The target is a restriction endonuclease from Glycomyces, possibly a single domain of it; enzymes of this class cut DNA. The binder is a minibinder of 94 residues.

Target sequence: MIPDELMSIAILLRHRNDIDARIADIVGRPVASGHLSDWIAAAIFDIELEPGANKAVDGRFRSGPLAGRTVNVKHYTRNQGLLDMTDAEELDYYLVMTGPRGAAAGSAGAHRHWSIDHVYLFDAQELYADLLDHMRRIGVATSLRVEQWRQAEIHPRAVKPLLRLSAEQTAALDQFRTGA

Starting binder sequence: SYFREQFEILKKAWQKVKQLVRQNPKDPKARQKLMSQLLDKALDYIAEKYGLDPEKLEKLLKALAKDGDFIDVFVGSENLDDALELIVDLYNNR

Here is the predicted structure of the unmutated complex.
Amino acid sequence: MIPDELMSIAILLRHRNDIDARIADIVGRPVASGHLSDWIAAAIFDIELEPGANKAVDGRFRSGPLAGRTVNVKHYTRNQGLLDMTDAEELDYYLVMTGPRGAAAGSAGAHRHWSIDHVYLFDAQELYADLLDHMRRIGVATSLRVEQWRQAEIHPRAVKPLLRLSAEQTAALDQFRTGA
Amino acid sequence: SYFREQFEILKKAWQKVKQLVRQNPKDPKARQKLMSQLLDKALDYIAEKYGLDPEKLEKLLKALAKDGDFIDVFVGSENLDDALELIVDLYNNR
């Protein structure tokens, strides 16, 4: 069940982005962002967050076709093809939210907008196996192929998604879209 | 202003490293050395501009300088703003 507070958070984040942009224009540097991605993902995807015990796992899905499966949640301002990965057998999925594609909005780049324009779900063990088969390194900046990102996308466009979204989940994610 | 001046200095260094890295596609040691020198130069700027912990950032940058995938994306960025944003995103997801 997506909580009623999610809409309030989306509205507040839109106002915060505007306020942060105005402050950044005055100070000449971006305002630091809070760590909201885990909570938002938990609300939309019904993830039970598991505090602090295992750095590779942020939580578990509580319901749906992935119930009981573990997940690590990421948020990137832009999708630049890199994923922070660890080699953890207990991790089932990476859930990755990104802002818009495309170049930074301007040379004045004094602020960073927090948004969700694309969501990707990766089978973590499948990725590990693929990287090992191709003798690729796993680490803080692991490169995934463009096709791997395309196949992993579950929102707004999906080819063969690992998780199909409900209308409610889609509407919830759209509240965080650039321009929403 | 201070950040604009430092950004322009860093941009020139980044453009030079971008050129040299692309001229040495099969020499990982040369590419890593060039990236290490650039990121050492950028450390204080990034930490100050984005309000990051300098010790935590330094550890991240040392790891990134040795990472061929990172080097490729960083020098392949359309502009320095995108390249620095990548570092900040990686910092925030650790």
């Amino acid at each position: 069940m997506i909580p009623d507070e999610l809409m309030s958070i989306a509205i507040l984040l839109r106002h915060r982005n505007d306020i942060d942009a105005r402050i950044a224009d005055i100070v000449g540097r971006p305002v630091a962002s809070g760590h909201l991605s885990d909570w938002i993902a938990a609300a939309i995807f019904d993830i039970e967050l598991e505090p602090g015990a295992n750095k590779a796992v942020d939580g578990r899905f509580r319901s749906g076709p992935l119930a009981g499966r573990t997940v690590n949640v990421k948020h990137y301002t832009r999708n630049q093809g890199l994923l922070d990965m660890t080699d953890a057998e207990e991790l089932d999925y990476y859930l990755v939210m990104t802002g818009p594609r495309g170049a930074a909005a301007g040379s004045a780049g004094a602020h960073r907008h927090w948004s969700i324009d694309h969501v990707y779900l990766f089978d973590a063990q499948e990725l590990y196996a693929d990287l090992l088969d191709h003798m690729r390194r796993i680490g803080v900046a692991t490169s995934l192929r463009v096709e791997q990102w395309r196949q992993a996308e579950i929102h707004p466009r999906a080819v063969k998604p690992l998780l199909r979204l409900s209308a409610e989940q889609t509407a919830a994610l759209d509240q965080f879209r650039t321009g929403a | 202003s201070y950040f604009r001046e430092q950004f322009e200095i860093l941009k020139k260094a980044w453009q030079k490293v971008k050129q040299l890295v692309r001229q040495n596609p099969k020499d990982p040691k040369a590419r890593q050395k060039l990236m290490s020198q650039l990121l050492d130069k950028a450390l204080d700027y990034i930490a100050e501009k984005y309000g990051l912990d300098p010790e935590k950032l330094e550890k991240l940058l040392k790891a990134l300088a040795k990472d061929g995938d990172f080097i490729d994306v960083f020098v392949g960025s359309e502009n320095l703003d995108d390249a620095l944003e990548l570092i900040v995103d990686l910092y925030n997801n650790r």

The site on the target combined a strand, Val73 to Tyr76, with the loop that follows it and with a second loop region running from Arg136 to Ser143. Arg112 and Arg136 gave it positive charge, Leu82 and Val140 offered nonpolar surface, and exposed backbone supplied hydrogen-bonding groups. The starting binder met this surface mainly with its last two helices. Its Asp69 formed a salt bridge with target Arg136, its Glu85 and Asp89 paired with target Arg112, and its Asn93 hydrogen-bonded along the target strand. The structures and the binding outcomes in this document all came from a structure prediction model; none was measured in the laboratory.

### Mutant 1: positions 49, 67 and 88

This mutant carried Lys49→Phe, Asp67→Asn and Val88→Ala. Its predicted affinity was essentially level with that of the parent sequence, which was kept. Lys49, on helix 2, had lain against target Pro30, whereas Phe49 lay against target Gly109. Asn67, in the loop before helix 4, hydrogen-bonded to the backbone of target Ala141, where Asp67 had made only slight contact. The smaller Ala88 lost the touch on target Arg112. Gains and losses may have offset one another.

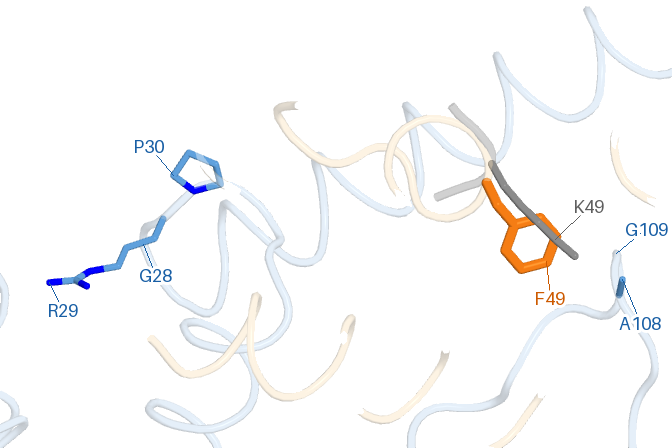
Close-up of Lys49→Phe, with the old side chain gray, the new one orange and target residues including Pro30 and Gly109 blue. Throughout, dashed lines are the polar contacts of just the one model drawn; the text follows the consensus of the predictions, so the two can differ.

### Mutant 2: positions 67 and 77

Here Asp67→Asn was paired with Ser77→Asn. The calculation favored the mutant over the parent sequence, and both substitutions were carried forward. Asn67 again hydrogen-bonded to the backbone of target Ala141 and now also packed on that residue. In the loop before helix 5, Ser77 had scarcely met target Gln80, while Asn77 hydrogen-bonded to target Arg78 and Gln80. The salt bridge to target Arg112 from the binder's Asp89 gave way to one from its Asp82. The added polar contacts probably helped, but the pair was not separated.

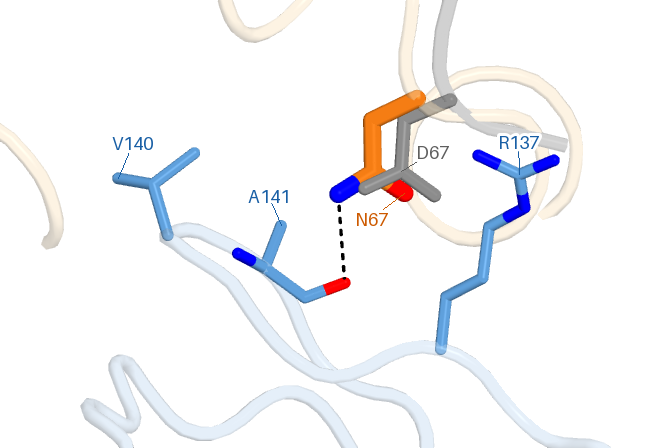
Close-up of Asp67→Asn beside target residues Arg137, Val140 and Ala141.

### Mutant 3: positions 69, 70 and 73

Three substitutions on helix 4 were combined: Asp69→Ala, Phe70→Leu and Val73→Pro. The model made this mutant far less likely to bind, and the parent sequence stayed in place. In the parent, Asp69 held target Arg136 in a salt bridge and hydrogen-bonded to the backbone of target Ser143; Phe70 lay on target Ala141, and Val73 on target Gln80 and Leu82. The prediction no longer settled on a reliable placement for the mutant. Uncharged Ala69 could not have paired with Arg136, a likely part of the loss, though the three changes cannot be told apart.

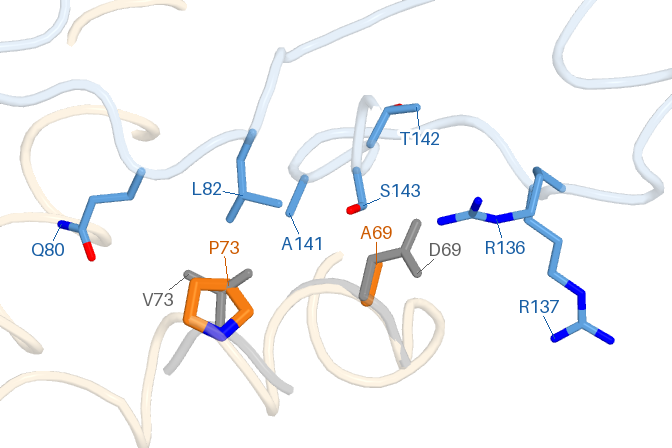
Close-up of Asp69→Ala and Val73→Pro, with target residues including Gln80, Leu82, Arg136 and Ser143.

### Mutant 4: positions 3, 69 and 70

Phe3→Tyr, Asp69→Thr and Phe70→Leu were made together. Predicted affinity fell steeply, so none was retained. Phe3, on helix 1, had rested on target Arg29; Asp69 and Phe70 had the roles already described. Once more the binder had no dependable predicted position. Threonine is polar but carries no charge, so it could not have restored the salt bridge to target Arg136. That fits the previous result at position 69, although Phe70→Leu was also present both times.

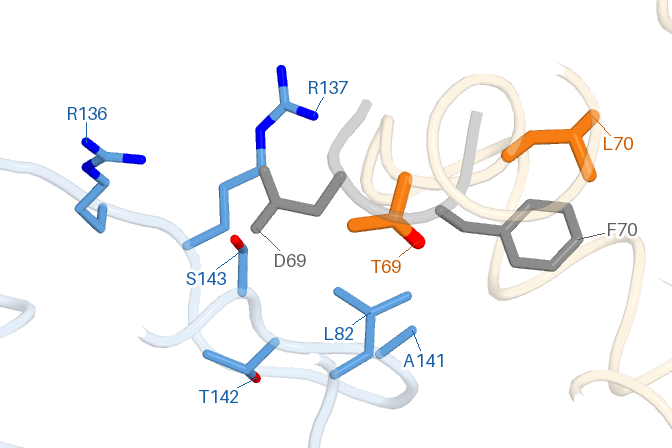
Close-up of Asp69→Thr and Phe70→Leu near target residues including Leu82, Arg136, Ala141 and Ser143.

### Mutant 5: position 90

Leu90→His was tested alone, on helix 5. The calculation strongly favored it, and it joined the parent sequence. Leu90 had only grazed target Tyr76, Val140 and Ala141. His90 packed on target Tyr76, Leu82, Asp84 and Ala141, and hydrogen-bonded to Asp84. Elsewhere the binder's Asn67 gained a hydrogen bond to the backbone of target Val140, while Asp69 lost its bond to the backbone of Ser143. A likely reason for the gain is that histidine, being both aromatic and polar, could pack and hydrogen-bond in the same place; leucine could only pack.

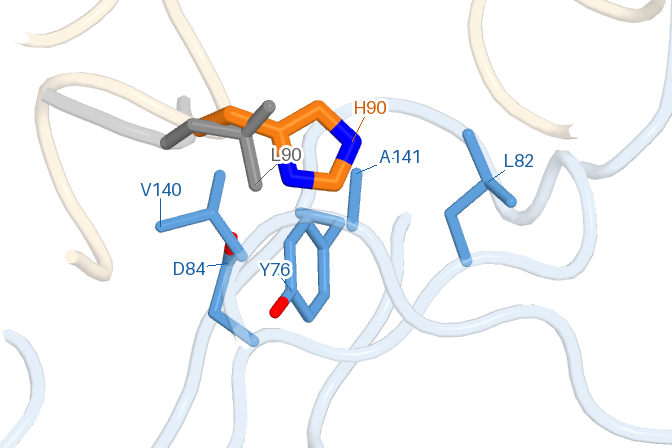
Close-up of Leu90→His among target residues Tyr76, Leu82, Asp84, Val140 and Ala141.

### Mutant 6: positions 64, 81 and 93

The substitutions were Leu64→Phe, Asp81→Val and Asn93→Ser. By the model, this mutant was far less likely to bind, and the parent sequence was unchanged. In the parent, Leu64 packed on target Val140, and Asp81 hydrogen-bonded to the backbone of target Ser107. Asn93 bonded through its own backbone to target Lys74 and through its side chain to the backbone of target His75. No trustworthy placement emerged for the mutant. Nonpolar Val81 could not have kept the side-chain hydrogen bond, but the share of each change remains unknown.

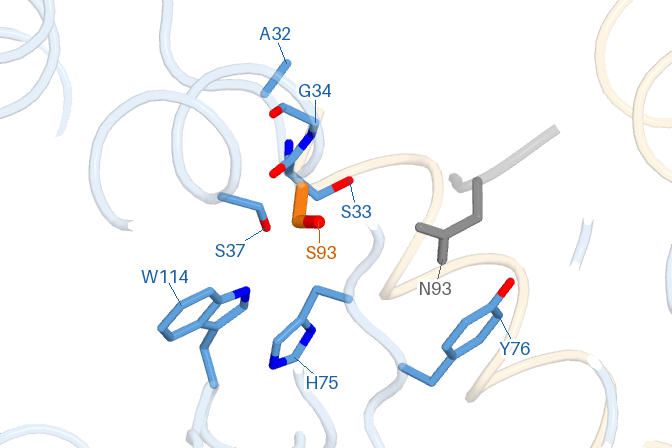
Close-up of Asn93→Ser, laid onto the earlier design's pose, with target residues including His75, Tyr76 and Trp114.

### Mutant 7: position 7

Phe7→Ile was a lone substitution on helix 1. It left predicted affinity about where it was, and it was not adopted. Phe7 had packed on target Ala108; the smaller, non-aromatic Ile7 kept no lasting contact with the target. This suggests that the contact with Ala108 contributed little.

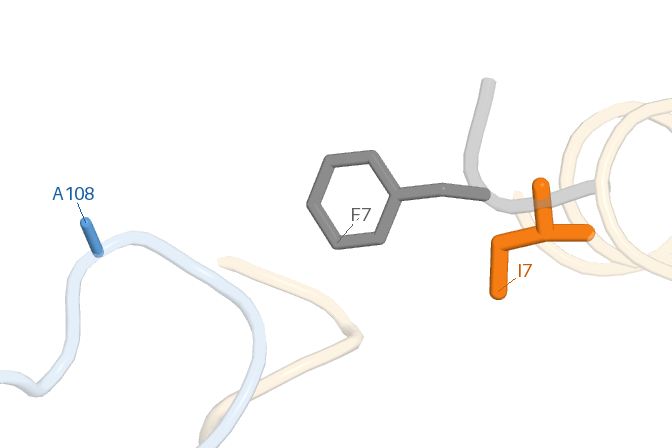
Close-up of Phe7→Ile beside target residue Ala108.

### Mutant 8: positions 81, 86 and 89

On helix 5, Asp81→Glu, Leu86→Lys and Asp89→Met were introduced together. The combination was strongly disfavored by the calculation and was dropped. Asp89 had packed on target Tyr76 and Thr77 and hydrogen-bonded to both the side chain and the backbone of Thr77. Met89 kept only the packing on Tyr76. Glu81 lost the contacts with target Ser107, while Lys86 still lay on target Gln80. The whole binder also shifted. Methionine's inability to replace the hydrogen bonds to Thr77 may have weighed heavily, but the trio was never split.

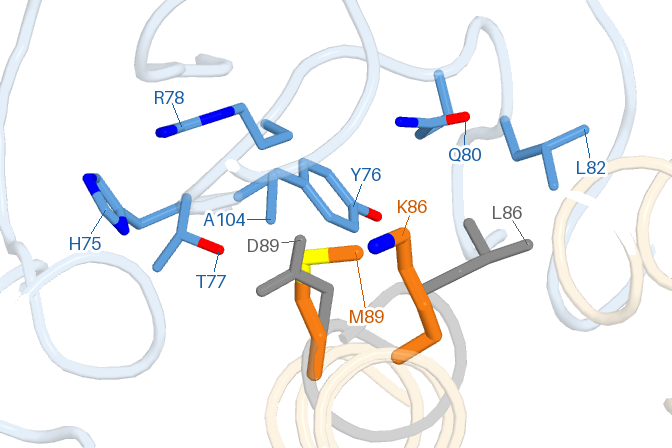
Close-up of Asp89→Met and Leu86→Lys, with target residues including Tyr76, Thr77, Gln80 and Leu82.

### Mutant 9: positions 49, 74 and 94

Lys49→Arg, Phe74→Ala and Arg94→Gln were combined. Predicted affinity rose, and all three entered the parent sequence. Lys49 had made only a marginal contact with target Ala108 and Gly109, and Arg49 made none that lasted. Position 74 had no steady target contact before or after. In the loop at the binder's end, Arg94 had barely met target Asp84, whereas Gln94 hydrogen-bonded to it. The binder's Ala63 also came to pack on target Val140. The new bond at position 94 is a plausible contributor, not a proven one.

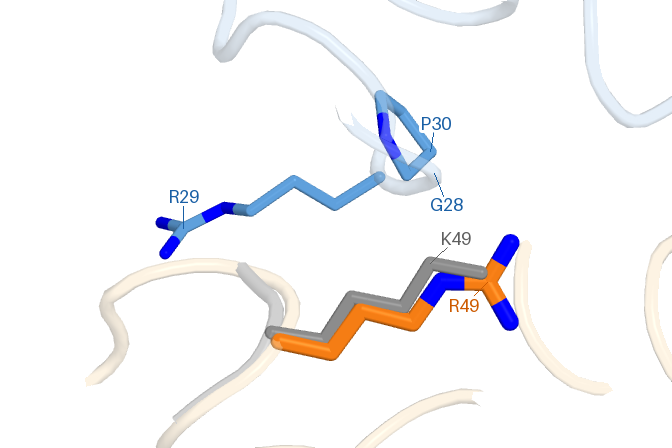
Close-up of Lys49→Arg, with the old binder laid onto the new pose, near target residues Gly28, Arg29 and Pro30.

### Mutant 10: position 93

Asn93→Phe was examined by itself. The calculation disfavored it, and Asn93 was kept. The parent's Asn93 packed on target Lys74, Tyr76 and Asp84, hydrogen-bonded through its backbone to Lys74, and reached the backbone of target His75 with its side chain. Phe93 packed on all four of these residues but lost both hydrogen bonds. The larger nonpolar side chain added contact without replacing the polar interactions, which probably explains the decline.

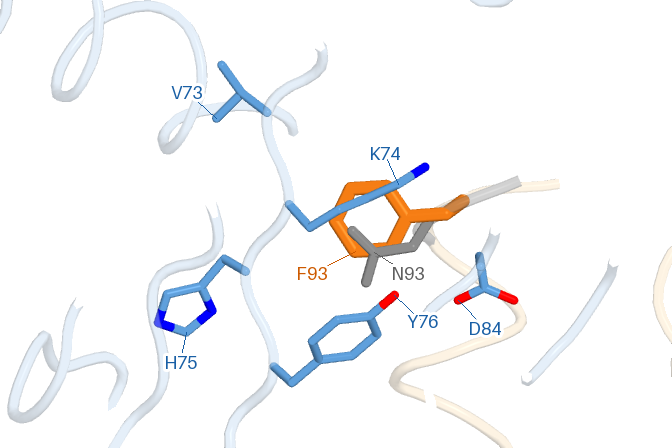
Close-up of Asn93→Phe along target residues Val73, Lys74, His75, Tyr76 and Asp84.

### Mutant 11: positions 48, 85 and 86

This mutant joined Glu48→Ala to Glu85→Arg and Leu86→Tyr. It was expected to hurt binding badly, and the parent sequence stood. Position 48 had no steady contact in either form. Glu85 had formed a salt bridge with target Arg112; Arg85 still lay against that residue, without the salt bridge. Tyr86 kept the packing on target Gln80 and added Leu82. Placing one positive charge against another at Arg112 is the likeliest source of trouble, though Leu86→Tyr cannot be excluded.

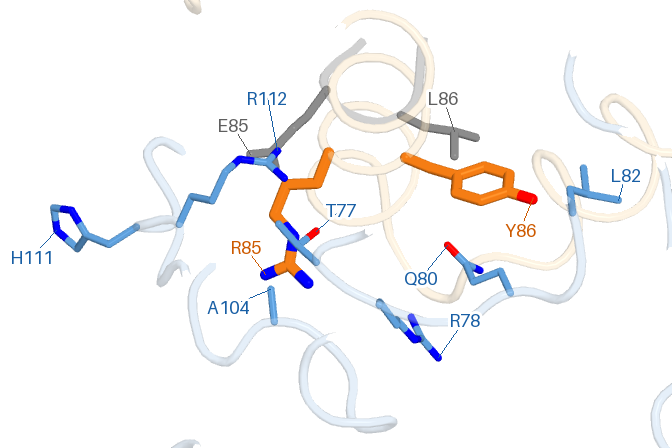
Close-up of Glu85→Arg and Leu86→Tyr, with target residues including Gln80, Leu82 and Arg112.

### Mutant 12: positions 79 and 82

Asn79→Tyr and Asp82→Glu were tried as a pair. The model rated binding far less likely, and neither was kept. Asn79 had made slight contact with target Gly106, and Asp82 had packed on target Ala104. The mutant could not be placed dependably. Both new side chains were larger than the old ones, so crowding is possible, but without a reliable pose the contacts do not settle the matter.

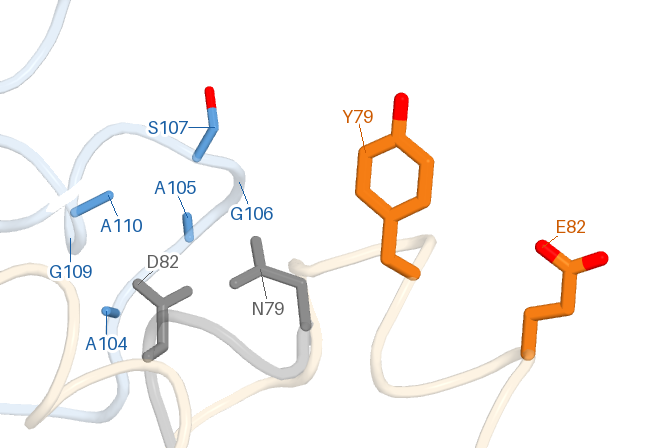
Close-up of Asp82→Glu and Asn79→Tyr, laid onto the earlier design's pose, near target residues including Ala104 and Gly106.

### Mutant 13: positions 48 and 77

Glu48→Arg accompanied Asn77→Leu. Predicted affinity hardly moved, and the parent sequence was retained. Neither Glu48 nor Arg48 had a steady target contact. Asn77 had hydrogen-bonded to target Gln80, while nonpolar Leu77 could only graze it. That bond therefore seems to have mattered little here, unless the change at position 48 masked its loss.

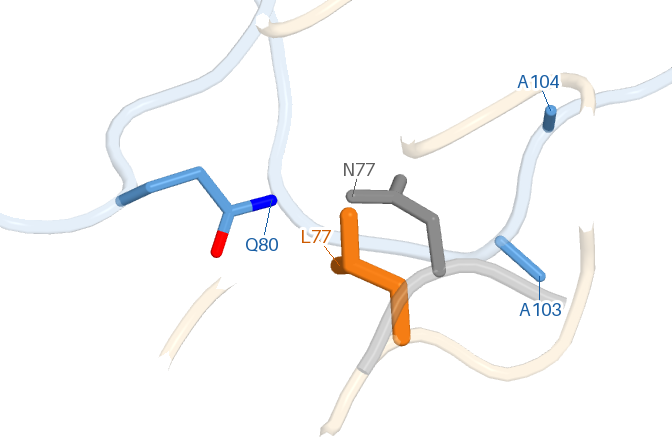
Close-up of Asn77→Leu near target residues Gln80, Ala103 and Ala104.

### Mutant 14: positions 93 and 94

The substitutions here were Asn93→Glu and Gln94→Val. This mutant was less likely to bind, by the model, and was set aside. Glu93 reproduced every listed contact of Asn93, including both hydrogen bonds. Val94 packed on target Asp84 and Val140 but lost the hydrogen bond that Gln94 had made to Asp84. Loss of that polar contact may account for the decline, although a cost from Glu93's added negative charge cannot be ruled out.

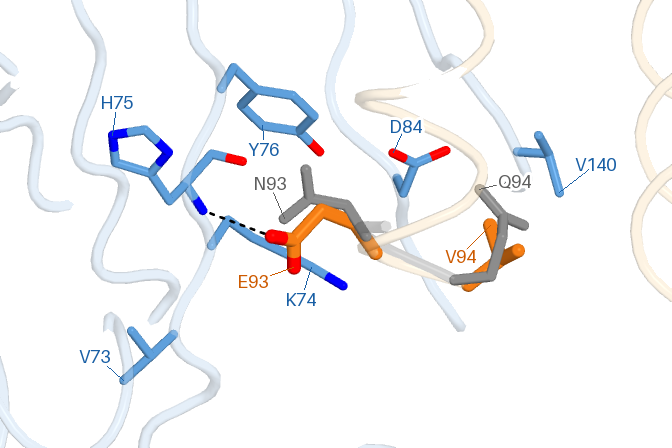
Close-up of Asn93→Glu and Gln94→Val, with target residues including Lys74, His75, Asp84 and Val140.

### Mutant 15: position 81

Asp81→Ser stood alone in this mutant. The calculation was nearly indifferent to it, and Asp81 remained. Asp81 had packed on target Ala110; Ser81 instead hydrogen-bonded to the backbone of target Ser107. The binder's Phe3 gained packing on target Arg29, while its Asp82 lost contact with Ala104. One small polar residue seems to have substituted adequately for another.

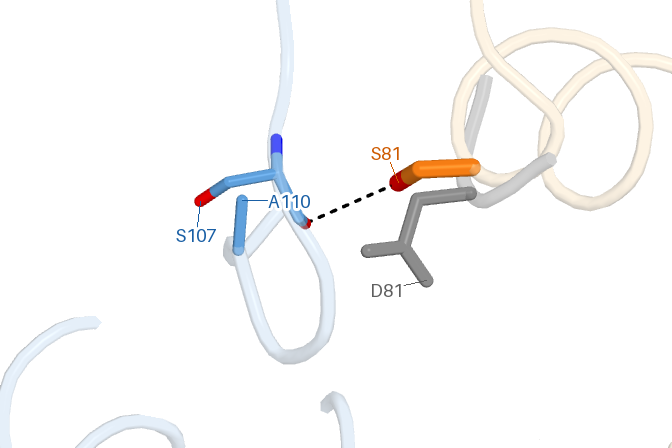
Close-up of Asp81→Ser beside target residues Ser107 and Ala110.

### Mutant 16: positions 48, 70 and 81

Glu48→Pro, Phe70→Thr and Asp81→Glu were combined. Predicted affinity fell sharply, and the parent sequence was left intact. Position 48 again lacked a steady contact. Phe70 had barely met target Leu82, whereas Thr70 hydrogen-bonded to the backbone of target Ala141. Glu81 kept the packing on Ala110. The binder's Asn67 lost its bond to the backbone of Val140, and its Asn77 exchanged Gln80 for Arg78. These modest changes do not explain so large a drop.

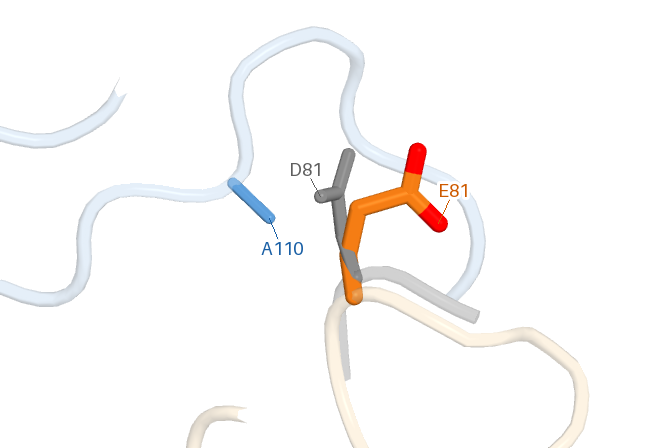
Close-up of Asp81→Glu beside target residue Ala110.

### Mutant 17: position 64

Leu64→Phe, on helix 3, was now tested separately. It was expected to hurt binding, and Leu64 was kept. Leu64 had packed on target Val140; Phe64 packed on both Val140 and Ala141. However, the neighboring contact between the binder's Ala63 and target Val140 disappeared. The bulkier ring may have fitted less well there, despite touching more of the target.

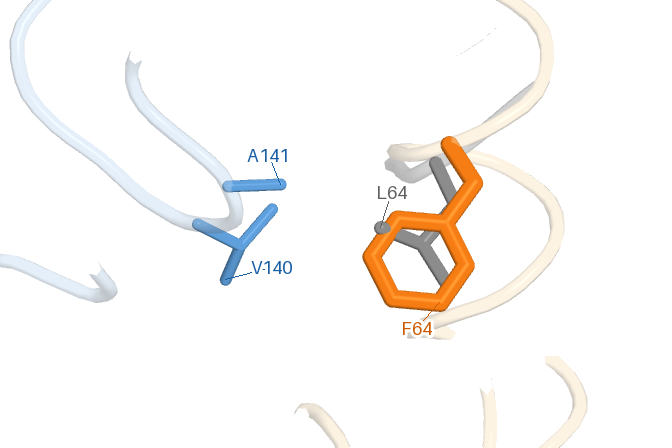
Close-up of Leu64→Phe against target residues Val140 and Ala141.

### Mutant 18: positions 67 and 73

Asn67→Met was combined with Val73→Ile. The calculation disfavored the pair, and the parent sequence was retained. Asn67 had hydrogen-bonded to the backbone of target Val140 and Ala141, while Met67 made only passing contact with target Arg137 and Val140. Ile73 kept Val73's packing on target Gln80 and Leu82. The nonpolar Met67 could not supply the lost hydrogen bonds, the likelier reason for the decline, though the two changes were not separated.

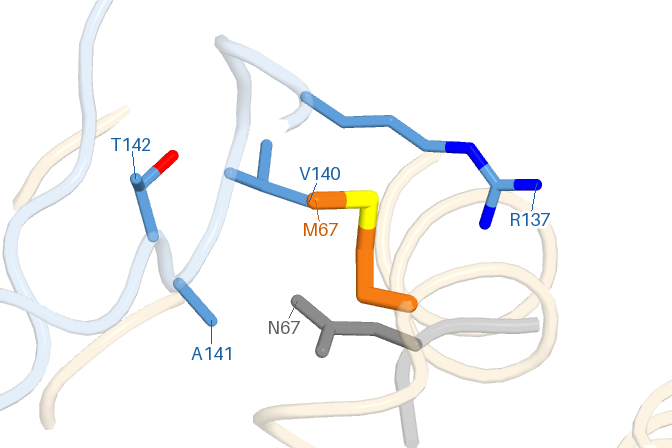
Close-up of Asn67→Met near target residues Arg137, Val140, Ala141 and Thr142.

### The final design and what the site favored

The best design was the parent sequence established by mutant 9. It carried Asp67→Asn, Ser77→Asn, Leu90→His, Lys49→Arg, Phe74→Ala and Arg94→Gln, and its predicted affinity was far above that of the starting binder.

Final binder sequence: SYFREQFEILKKAWQKVKQLVRQNPKDPKARQKLMSQLLDKALDYIAERYGLDPEKLEKLLKALAKNGDFIDVAVGNENLDDALELIVDHYNNQ

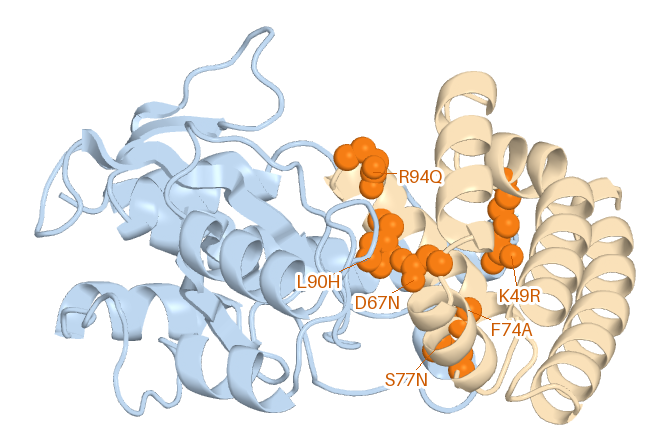
The whole final complex, with the target pale blue, the binder pale orange and the side chains that differ from the start shown as orange spheres.

The predictions favored a binder that matched this site's polar groups while keeping its nonpolar contacts compact. The clearest evidence came from single substitutions. At position 90, histidine suited the pocket beside target Tyr76 and Asp84 much better than leucine. At position 93, asparagine was preferred to phenylalanine beside the target strand, and at position 64, leucine was preferred to phenylalanine against target Val140.

Other preferences rested on combined changes and are less certain. Acidic side chains appeared to suit positions 69 and 85, facing target Arg136 and Arg112, and aspartate appeared to suit position 89, beside Thr77. Asparagine at position 67 and glutamine at position 94 were favored for their hydrogen bonds to the target's loop backbone and to Asp84.

Positions 7 and 81 tolerated the single changes Phe7→Ile and Asp81→Ser, and position 77 seemed permissive. The predictions advise against placing positive charge opposite Arg112, or giving up hydrogen bonds for nonpolar bulk. More contact alone was no guide: Phe93 and Phe64 each touched more of the target, yet both were predicted to bind less well.